# Shaping a nanobody interface on an LprI-like domain

The target was a lysozyme inhibitor LprI-like N-terminal domain-containing protein from Agrobacterium bohemicum. Its site was mostly helical, spanning exposed residues from Leu35 to Ser49 and from Asn103 to Thr114, with loops at the margins. The binder was a 113-residue nanobody.

Every structure and outcome described here was computed, and none was measured.

Target sequence: MMILALVCPAGAANAQGVCGDAANQRAINECYGTLYKQADSQLQATYDSLRKKLTPEAATRLRDAQRAWVAYKENWCALQSSTVENGSMYPSVLAQCLTQLTNEQLERLTYQNTCVEDVDCWPKR

Starting nanobody: DVQLVESGGGLVQPGGSLRLSCAASESIGRNYVMAWYRQGPGEQRELVAVIFSSGRARYADSVKGRFTISRDNAKNMVYLLMSNLRPEDTAVYYCNRYEADPWGQGTQVTVSS

Structure prediction before any mutation:
Amino acid sequence: MMILALVCPAGAANAQGVCGDAANQRAINECYGTLYKQADSQLQATYDSLRKKLTPEAATRLRDAQRAWVAYKENWCALQSSTVENGSMYPSVLAQCLTQLTNEQLERLTYQNTCVEDVDCWPKR
Amino acid sequence: DVQLVESGGGLVQPGGSLRLSCAASESIGRNYVMAWYRQGPGEQRELVAVIFSSGRARYADSVKGRFTISRDNAKNMVYLLMSNLRPEDTAVYYCNRYEADPWGQGTQVTVSS
Repeated sequence: MMILALVCPAGAANAQGVCGDAANQRAINECYGTLYKQADSQLQATYDSLRKKLTPEAATRLRDAQRAWVAYKENWCALQSSTVENGSMYPSVLAQCLTQLTNEQLERLTYQNTCVEDVDCWPKR
Repeated sequence: DVQLVESGGGLVQPGGSLRLSCAASESIGRNYVMAWYRQGPGEQRELVAVIFSSGRARYADSVKGRFTISRDNAKNMVYLLMSNLRPEDTAVYYCNRYEADPWGQGTQVTVSS
């Protein structure tokens, strides 16, 4: 007997979200997966650009911090998605968590990439 | 490949206003950090404004208080509202994902009395 599928609008957390026009759970999963890949790709590009601008010491500190942040992101989102781990929603719940953390990190790195003569600017070459 | 099409440029008098638009060919603008750049005659391209996926923005010092960057993720659009325009704002304006290639054709803004 098929489990009664959730009949709420796509994306149980937010039907009007970024993937609000998706037709079913598979489409929701693909939509959020794509958004994560886009955020991740831009973070990688921004990290690479910033690392080249930083002094060698700051670039080393950034690399170490980014490695720790990746480990944090993976473990945190595994925990956050654990309640649906074996369900059809899992890929979208995981991707949304990963995207949120990735966009937060992207903002931090982009701020530093554009930072000029502020007390918060990291040392640059 | 993502294509970005800038529009809304034109000739305006000093003190005037324009709104530039940037349309992306795909939904990639929804979560990207997006930016407006400009390039004046014989000058290097310079960053004008950045908008994050959160909607938070940053601006070059030369345009703070006069320009506003915004986005409409449902329409996959980014905008630059330019107010109190000055002759030194004359340039070709480009929209792109922050620090990405390639560039579109841009849209010309000319501020002349």

Residues are numbered sequentially along each chain, without an antibody numbering scheme. Each candidate was made from, and compared with, the parent sequence, meaning the best design up to that point.

## Side chains across the three CDR loops

For Y32H, the model indicated impaired binding to the target. The binder's Tyr32, in CDR1, had lain against target Gln38 and Gln42, whereas the histidine variant could not be placed reliably. A smaller, more polar ring may have covered these glutamines less well.

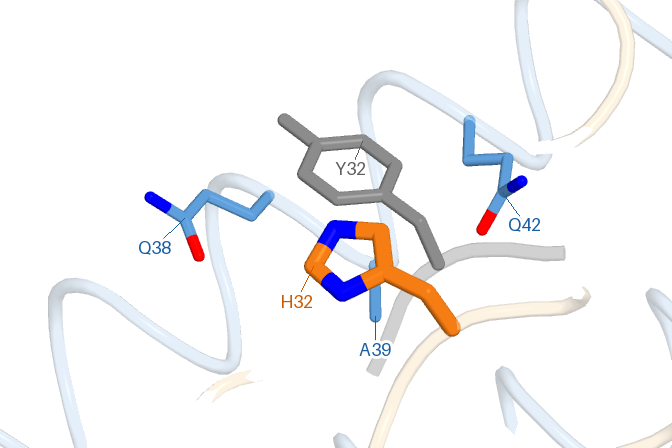
Y32H is shown near target Gln38, Ala39 and Gln42, with the old side chain gray, the new one orange and target residues blue. Throughout, dashed lines are the polar contacts of just the one model drawn; the text counts only contacts that most of the models share.

What happened to predicted binding with R30V + F52H + Y98S was that it went down. In the parent sequence, Arg30 had touched target Val18, Phe52 had covered target Glu107 and Thr110, and Tyr98 had rested on target Thr110, Asn113 and Thr114. No dependable complex emerged. Lost packing surface was a plausible cause, though no single edit could be blamed.

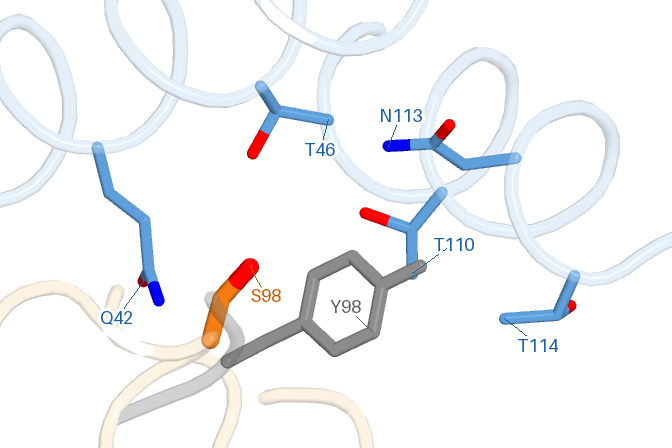
Y98S is overlaid on the earlier design's pose, beside target Gln42, Thr46, Thr110, Asn113 and Thr114.

With S54K + R58Y in place, computed binding fell. In the binder's CDR2, Ser54 had hydrogen-bonded to target Glu107, while Arg58 had packed against target Tyr111 and hydrogen-bonded to Thr114. Lysine might seem a natural partner for glutamate, but this candidate's binding position was uncertain, so no salt bridge could be inferred.

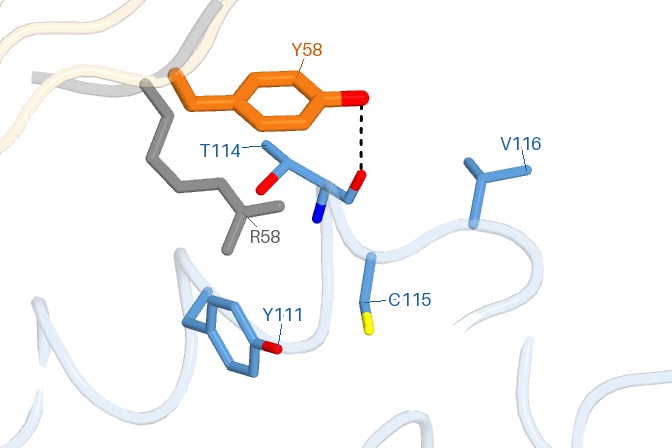
R58Y is shown with target Tyr111, Thr114, Cys115 and Val116.

S54P + Y98G was predicted to make the nanobody bind worse. Proline removed the hydroxyl that had reached target Glu107, and glycine removed the CDR3 ring from target Thr110, Asn113 and Thr114. Both substitutions also alter backbone flexibility, and the model found no convincing arrangement.

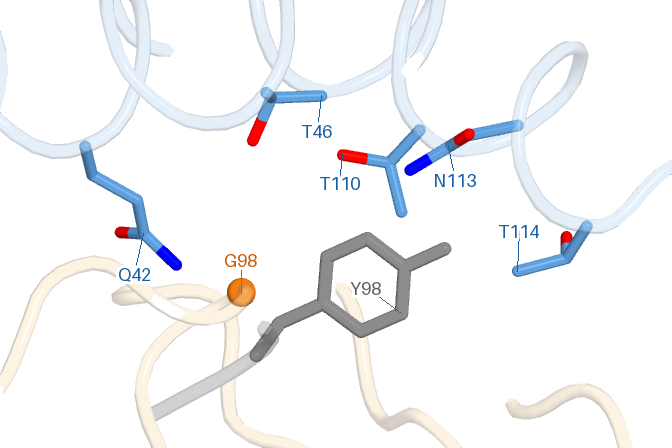
Y98G is shown with target Gln42, Thr46, Thr110, Asn113 and Thr114.

With I28N + R97T in place, modelled binding was weaker than for the parent sequence. The binder's Ile28 had leaned on target Gln38, and its Arg97 had only grazed target Gln42. The new pose was unreliable. Those modest contacts explained little, and a change in loop support was possible.

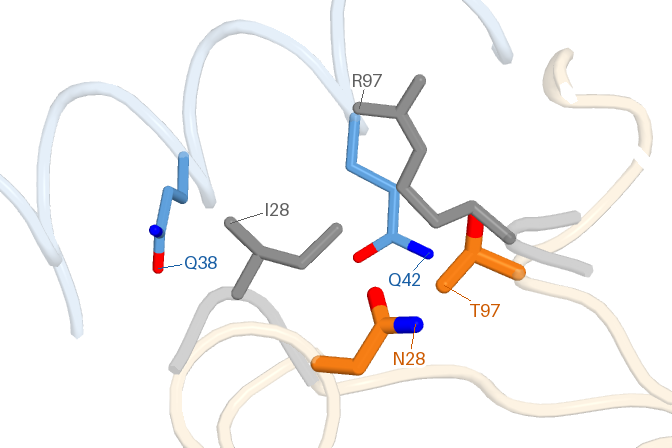
I28N + R97T is shown beside target Gln38 and Gln42.

The model gave impaired binding for S27T + Y32H + R58K. The binder's Ser27 had merely brushed target Gln38, but the other edits replaced the tyrosine over target Gln38 and Gln42 and the arginine at target Tyr111 and Thr114. Placement was again doubtful. Y32H had been unfavorable alone, so little could be learned about its companions.

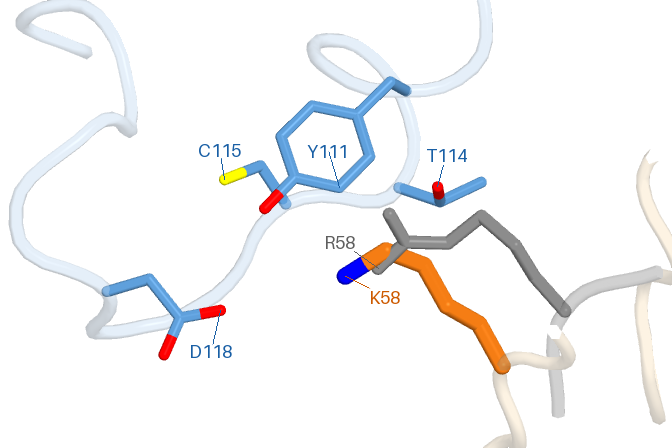
R58K is shown with target Tyr111, Thr114, Cys115 and Asp118.

Predicted binding went down with S53I + R58T. The binder's Ser53 had scarcely reached target Asn103, and no trustworthy pose showed what isoleucine did there. Threonine may have been too short to span target Tyr111 and Thr114 as Arg58 had, although the edits were not separated.

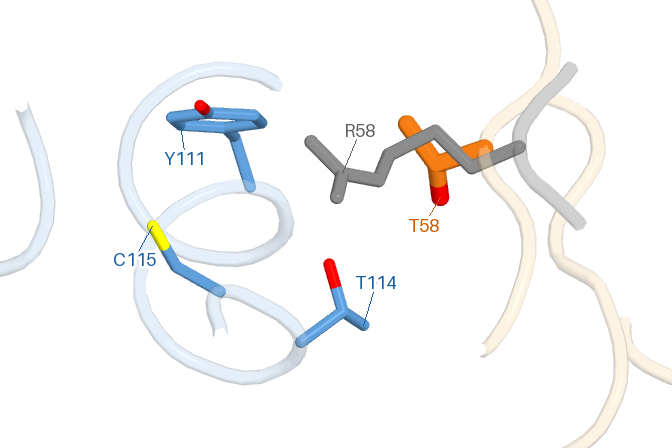
R58T is shown with target Tyr111, Thr114 and Cys115.

## CDR3 and the surface around target Gln42

With E99L in place, predicted binding rose sharply. The binder's Glu99 had hydrogen-bonded to target Ser49 and Asn113, whereas leucine packed against target Thr46. The nanobody shifted, and its Tyr98 gained a backbone hydrogen bond to target Gln42 while losing its packing on Asn113.

Burying a carboxylate costs it favorable interactions with water, and the hydrogen bonds of Glu99 may not have repaid that cost. Leucine carried no such penalty and apparently let CDR3 settle better. This candidate became the parent sequence.

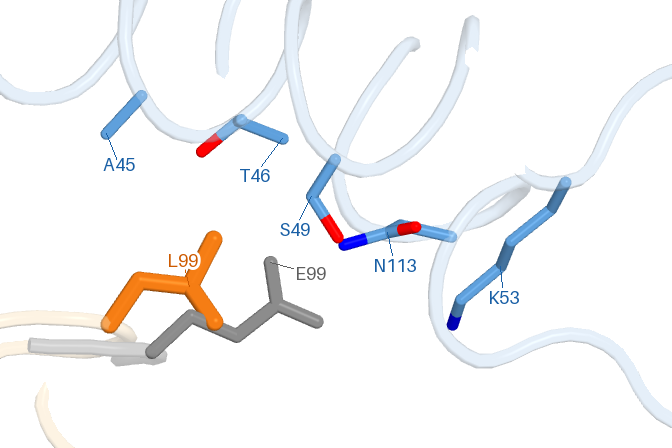
E99L is shown with target Ala45, Thr46, Ser49, Lys53 and Asn113.

V33S was predicted to make the nanobody bind far worse. Serine kept the backbone hydrogen bond from this CDR1 position to target Gln42 but lost valine's contact with target Leu106. Because the edit stood alone, it suggested that this small hydrophobic contact mattered greatly.

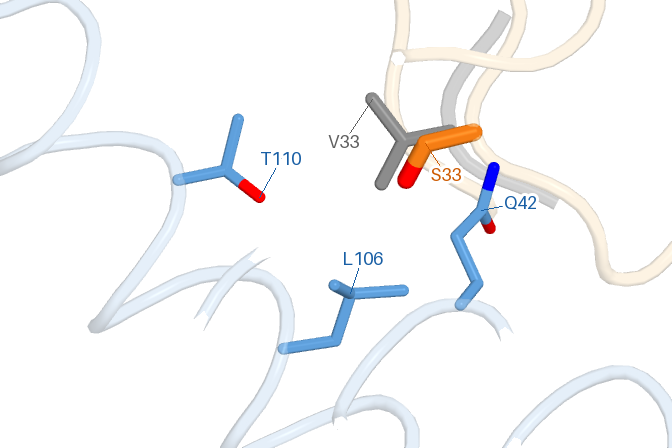
V33S is shown with target Gln42, Leu106 and Thr110.

With Y98F + A100L in place, computed binding was stronger than for the parent sequence. The binder's Phe98 kept the backbone bond to target Gln42 and the packing on Thr110 and Thr114, and it packed against Asn113 where tyrosine had formed a hydrogen bond. Leu100 reached target Gln42, whereas alanine had made no lasting contact. Elsewhere, binder Asn31 gained a hydrogen bond to the backbone of target Leu35.

Additional nonpolar packing probably helped, but the credit could not be divided. Both edits were carried forward.

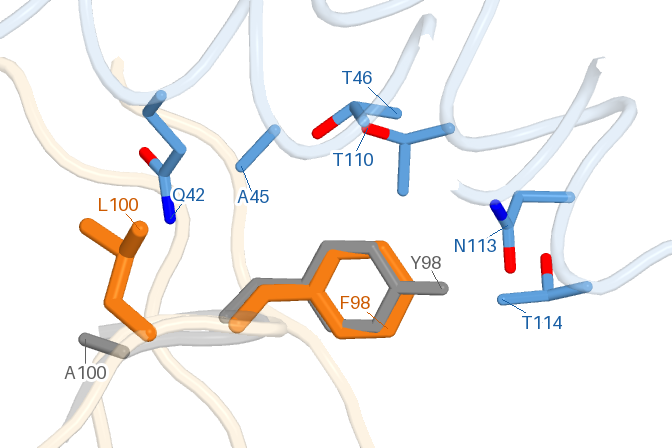
Y98F + A100L is shown with target Gln42, Ala45, Thr46, Thr110, Asn113 and Thr114.

## CDR2 at target Glu107, and the neighboring loops

For S54D + R97L, the model indicated severely impaired binding. The binder's Asp54 lost serine's hydrogen bond to target Glu107 and found no stable replacement, while Leu97, like arginine, only skimmed target Gln42. The pose moved, and binder Arg30 left target Val18. Repulsion between aspartate and glutamate was a reasonable suspect, although R97L could also have contributed.

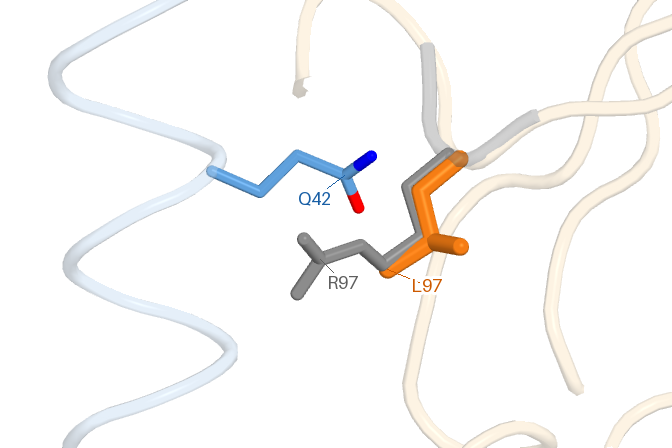
R97L is shown beside target Gln42.

With F52M, predicted binding stayed put. Methionine lay against target Glu107 and Thr110 just as phenylalanine had, suggesting that this binder position needed nonpolar bulk more than an aromatic ring. The parent sequence was retained.

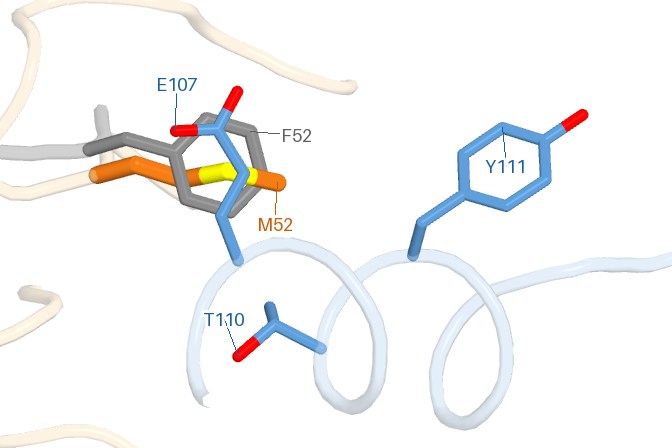
F52M is shown with target Glu107, Thr110 and Tyr111.

With N31F + R58N + F98Y in place, modelled binding fell steeply. The binder's Phe31 packed on target Gln38, giving up asparagine's contacts with target Leu35 and its hydrogen bond to Asn103. Asn58 still bonded to target Thr114 but no longer lay on Tyr111. Tyr98 kept the backbone bond to target Gln42 and hydrogen-bonded to Asn113, yet its packing shrank to Thr110.

The disturbance spread. Binder Tyr32 traded its packing on target Gln38 and Gln42 for a backbone bond to Gln42 and contact with Asn103. Binder Arg30 met target Leu35, and Ser54 lost its bond to target Glu107. The new contacts apparently could not offset these scattered losses.

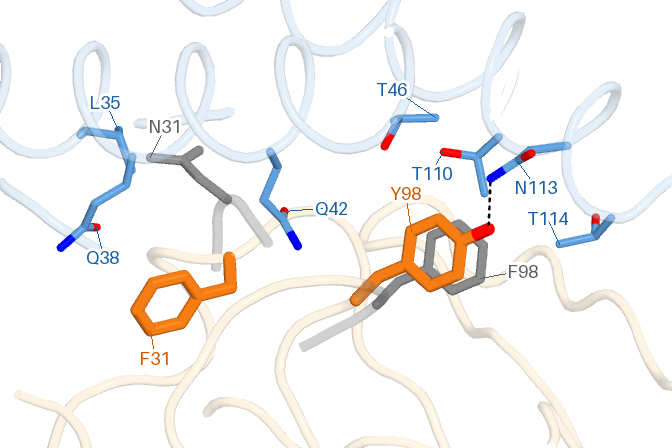
N31F + F98Y is shown with target Leu35, Gln38, Gln42, Thr46, Thr110, Asn113 and Thr114.

V33L + F52R + R58I was expected to make the nanobody bind much worse. The edits enlarged the valine at target Gln42 and Leu106, put a charge in place of the ring over target Glu107 and Thr110, and removed the arginine that had served Tyr111 and Thr114. Crowding or a buried charge might have been responsible, but there was no credible complex to inspect.

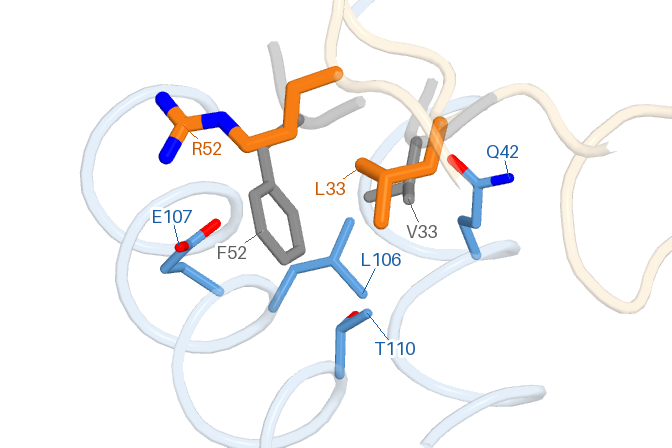
V33L + F52R is shown with target Gln42, Leu106, Glu107 and Thr110.

With Y32H + V33N + F52H in place, predicted binding was far weaker than for the parent sequence. More polar side chains replaced those that had covered target Gln38, Gln42, Leu106, Glu107 and Thr110, and the nanobody's position could not be established. The result agreed with the earlier single edits at binder positions 32 and 33.

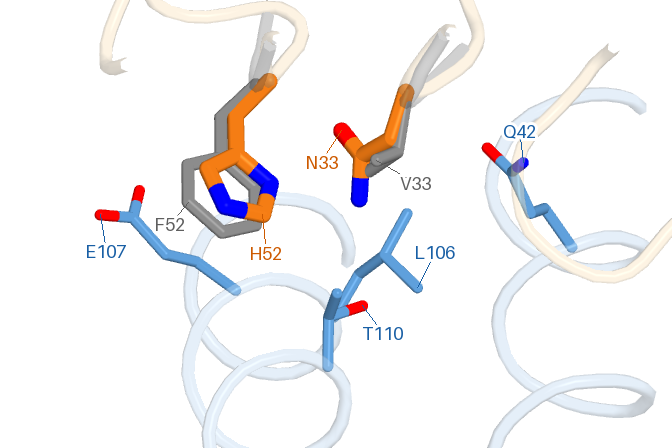
V33N + F52H is overlaid on the earlier design's pose, beside target Gln42, Leu106, Glu107 and Thr110.

For S53R, the model indicated essentially unaltered binding. Arginine packed against target Asn103, which serine had hardly touched. Binder Val50 gained contact with target Thr114, and binder Phe52 and Arg56 with target Tyr111. However, the binder lost the bond from Asn31 to the target Leu35 backbone, the contact of framework Leu47 with target Thr114, and the salt bridge from Arg56 to target Glu107. Gains and losses seemed to cancel, and the edit was set aside.

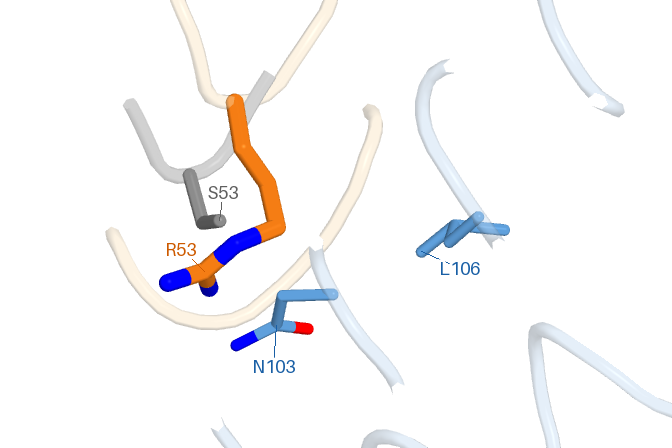
S53R is shown with target Asn103 and Leu106.

What happened to predicted binding with G29V + F52M + S53R was that it went up. The binder's Met52 added target Tyr111 to the contacts phenylalanine had made with Glu107 and Thr110, and Arg53 again lay on target Asn103. Binder Asn31 moved its hydrogen bond from the target Leu35 backbone to Gln38, while binder Leu47 left target Thr114.

Val29, like the glycine before it, made no persistent target contact. Since F52M and S53R had each been neutral alone, the gain may have come from their combination or from valine stiffening CDR1. All three edits entered the parent sequence.

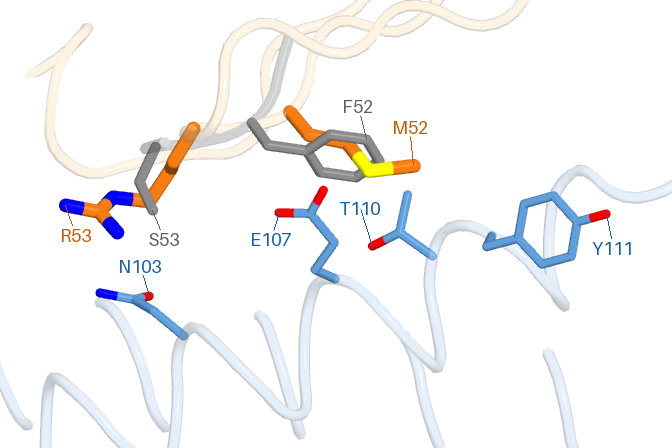
F52M + S53R is shown with target Asn103, Glu107, Thr110 and Tyr111.

With Y32R + S54T + R56K in place, computed binding dropped greatly. The binder's Tyr32 had covered target Gln38 and Gln42, its Ser54 had bonded to target Glu107, and its Arg56 had rested on target Tyr111. No secure pose remained. Loss of the tyrosine ring was the least conservative change, though it was not isolated here.

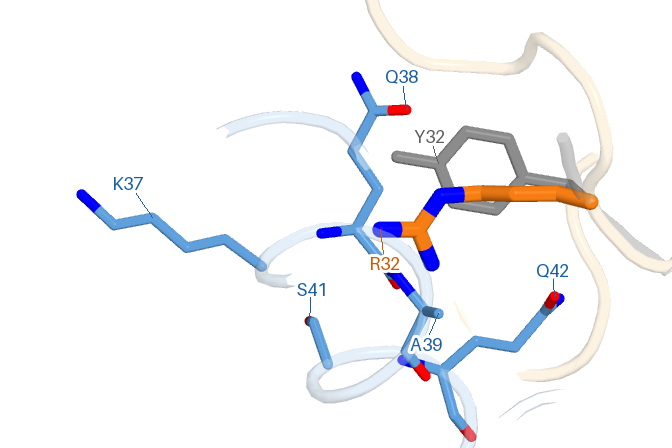
Y32R is overlaid on the earlier design's pose, beside target Lys37, Gln38, Ala39, Ser41 and Gln42.

S54E + L99F was predicted to make the nanobody bind far worse. The binder's Glu54 put a negative charge close to target Glu107, where serine had offered a hydrogen bond. Leu99 had by now covered target Ala45, Thr46 and Ser49, and phenylalanine exchanged Thr46 for Asn113. Binder Met52 also lost target Tyr111. Charge repulsion was a likely contributor, and the larger ring may have fitted less well.

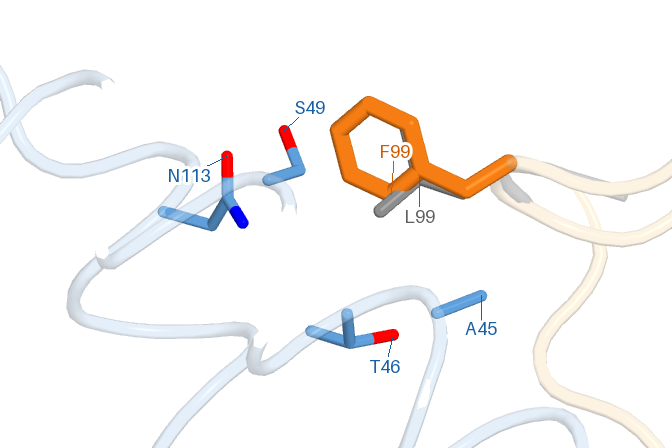
L99F is shown with target Ala45, Thr46, Ser49 and Asn113.

## What the predictions favor at this site

The best design carried G29V + F52M + S53R + Y98F + E99L + A100L. Its predicted binding was far better than that of the starting nanobody, and its interface was modelled with confidence.

Final nanobody: DVQLVESGGGLVQPGGSLRLSCAASESIVRNYVMAWYRQGPGEQRELVAVIMRSGRARYADSVKGRFTISRDNAKNMVYLLMSNLRPEDTAVYYCNRFLLDPWGQGTQVTVSS

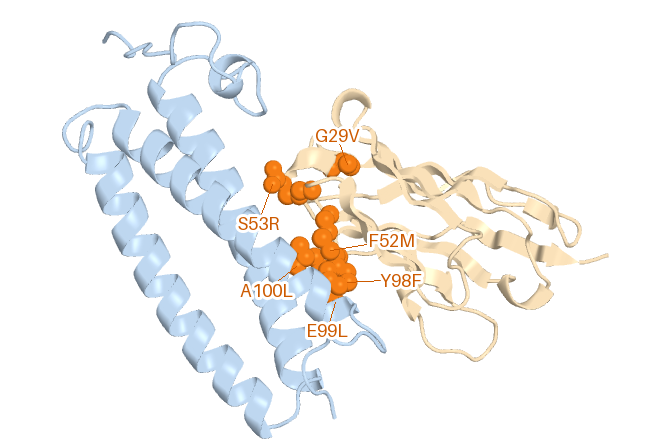
The whole final complex is shown with the target pale blue, the binder pale orange and the side chains that differ from the start as orange spheres.

The predictions favored nonpolar packing from CDR3, even against a largely polar surface. The clearest case was binder Leu99 over target Ala45, Thr46 and Ser49. Phe98 on target Thr110, Asn113 and Thr114 and Leu100 on Gln42 were favored as a pair.

In CDR1, the predictions favored the tyrosine ring at position 32 over target Gln38 and Gln42, and a compact hydrophobic valine at position 33 against Leu106. Target Gln42 appeared central, since it formed hydrogen bonds with the backbones of binder residues 33 and 98.

In CDR2, position 52 accepted phenylalanine or methionine. The best design kept a small hydroxyl at position 54 for target Glu107, with arginines lying on target Asn103 and Tyr111. Every candidate that replaced Ser54 or Arg58 fared worse, although always alongside other edits. Framework Asp61 lay close to target Glu117, a like-charge pairing that remained untested.

On these predictions, a binder should avoid glutamate at position 99, smaller or more polar replacements at positions 32 and 33, and probably any acidic side chain facing target Glu107.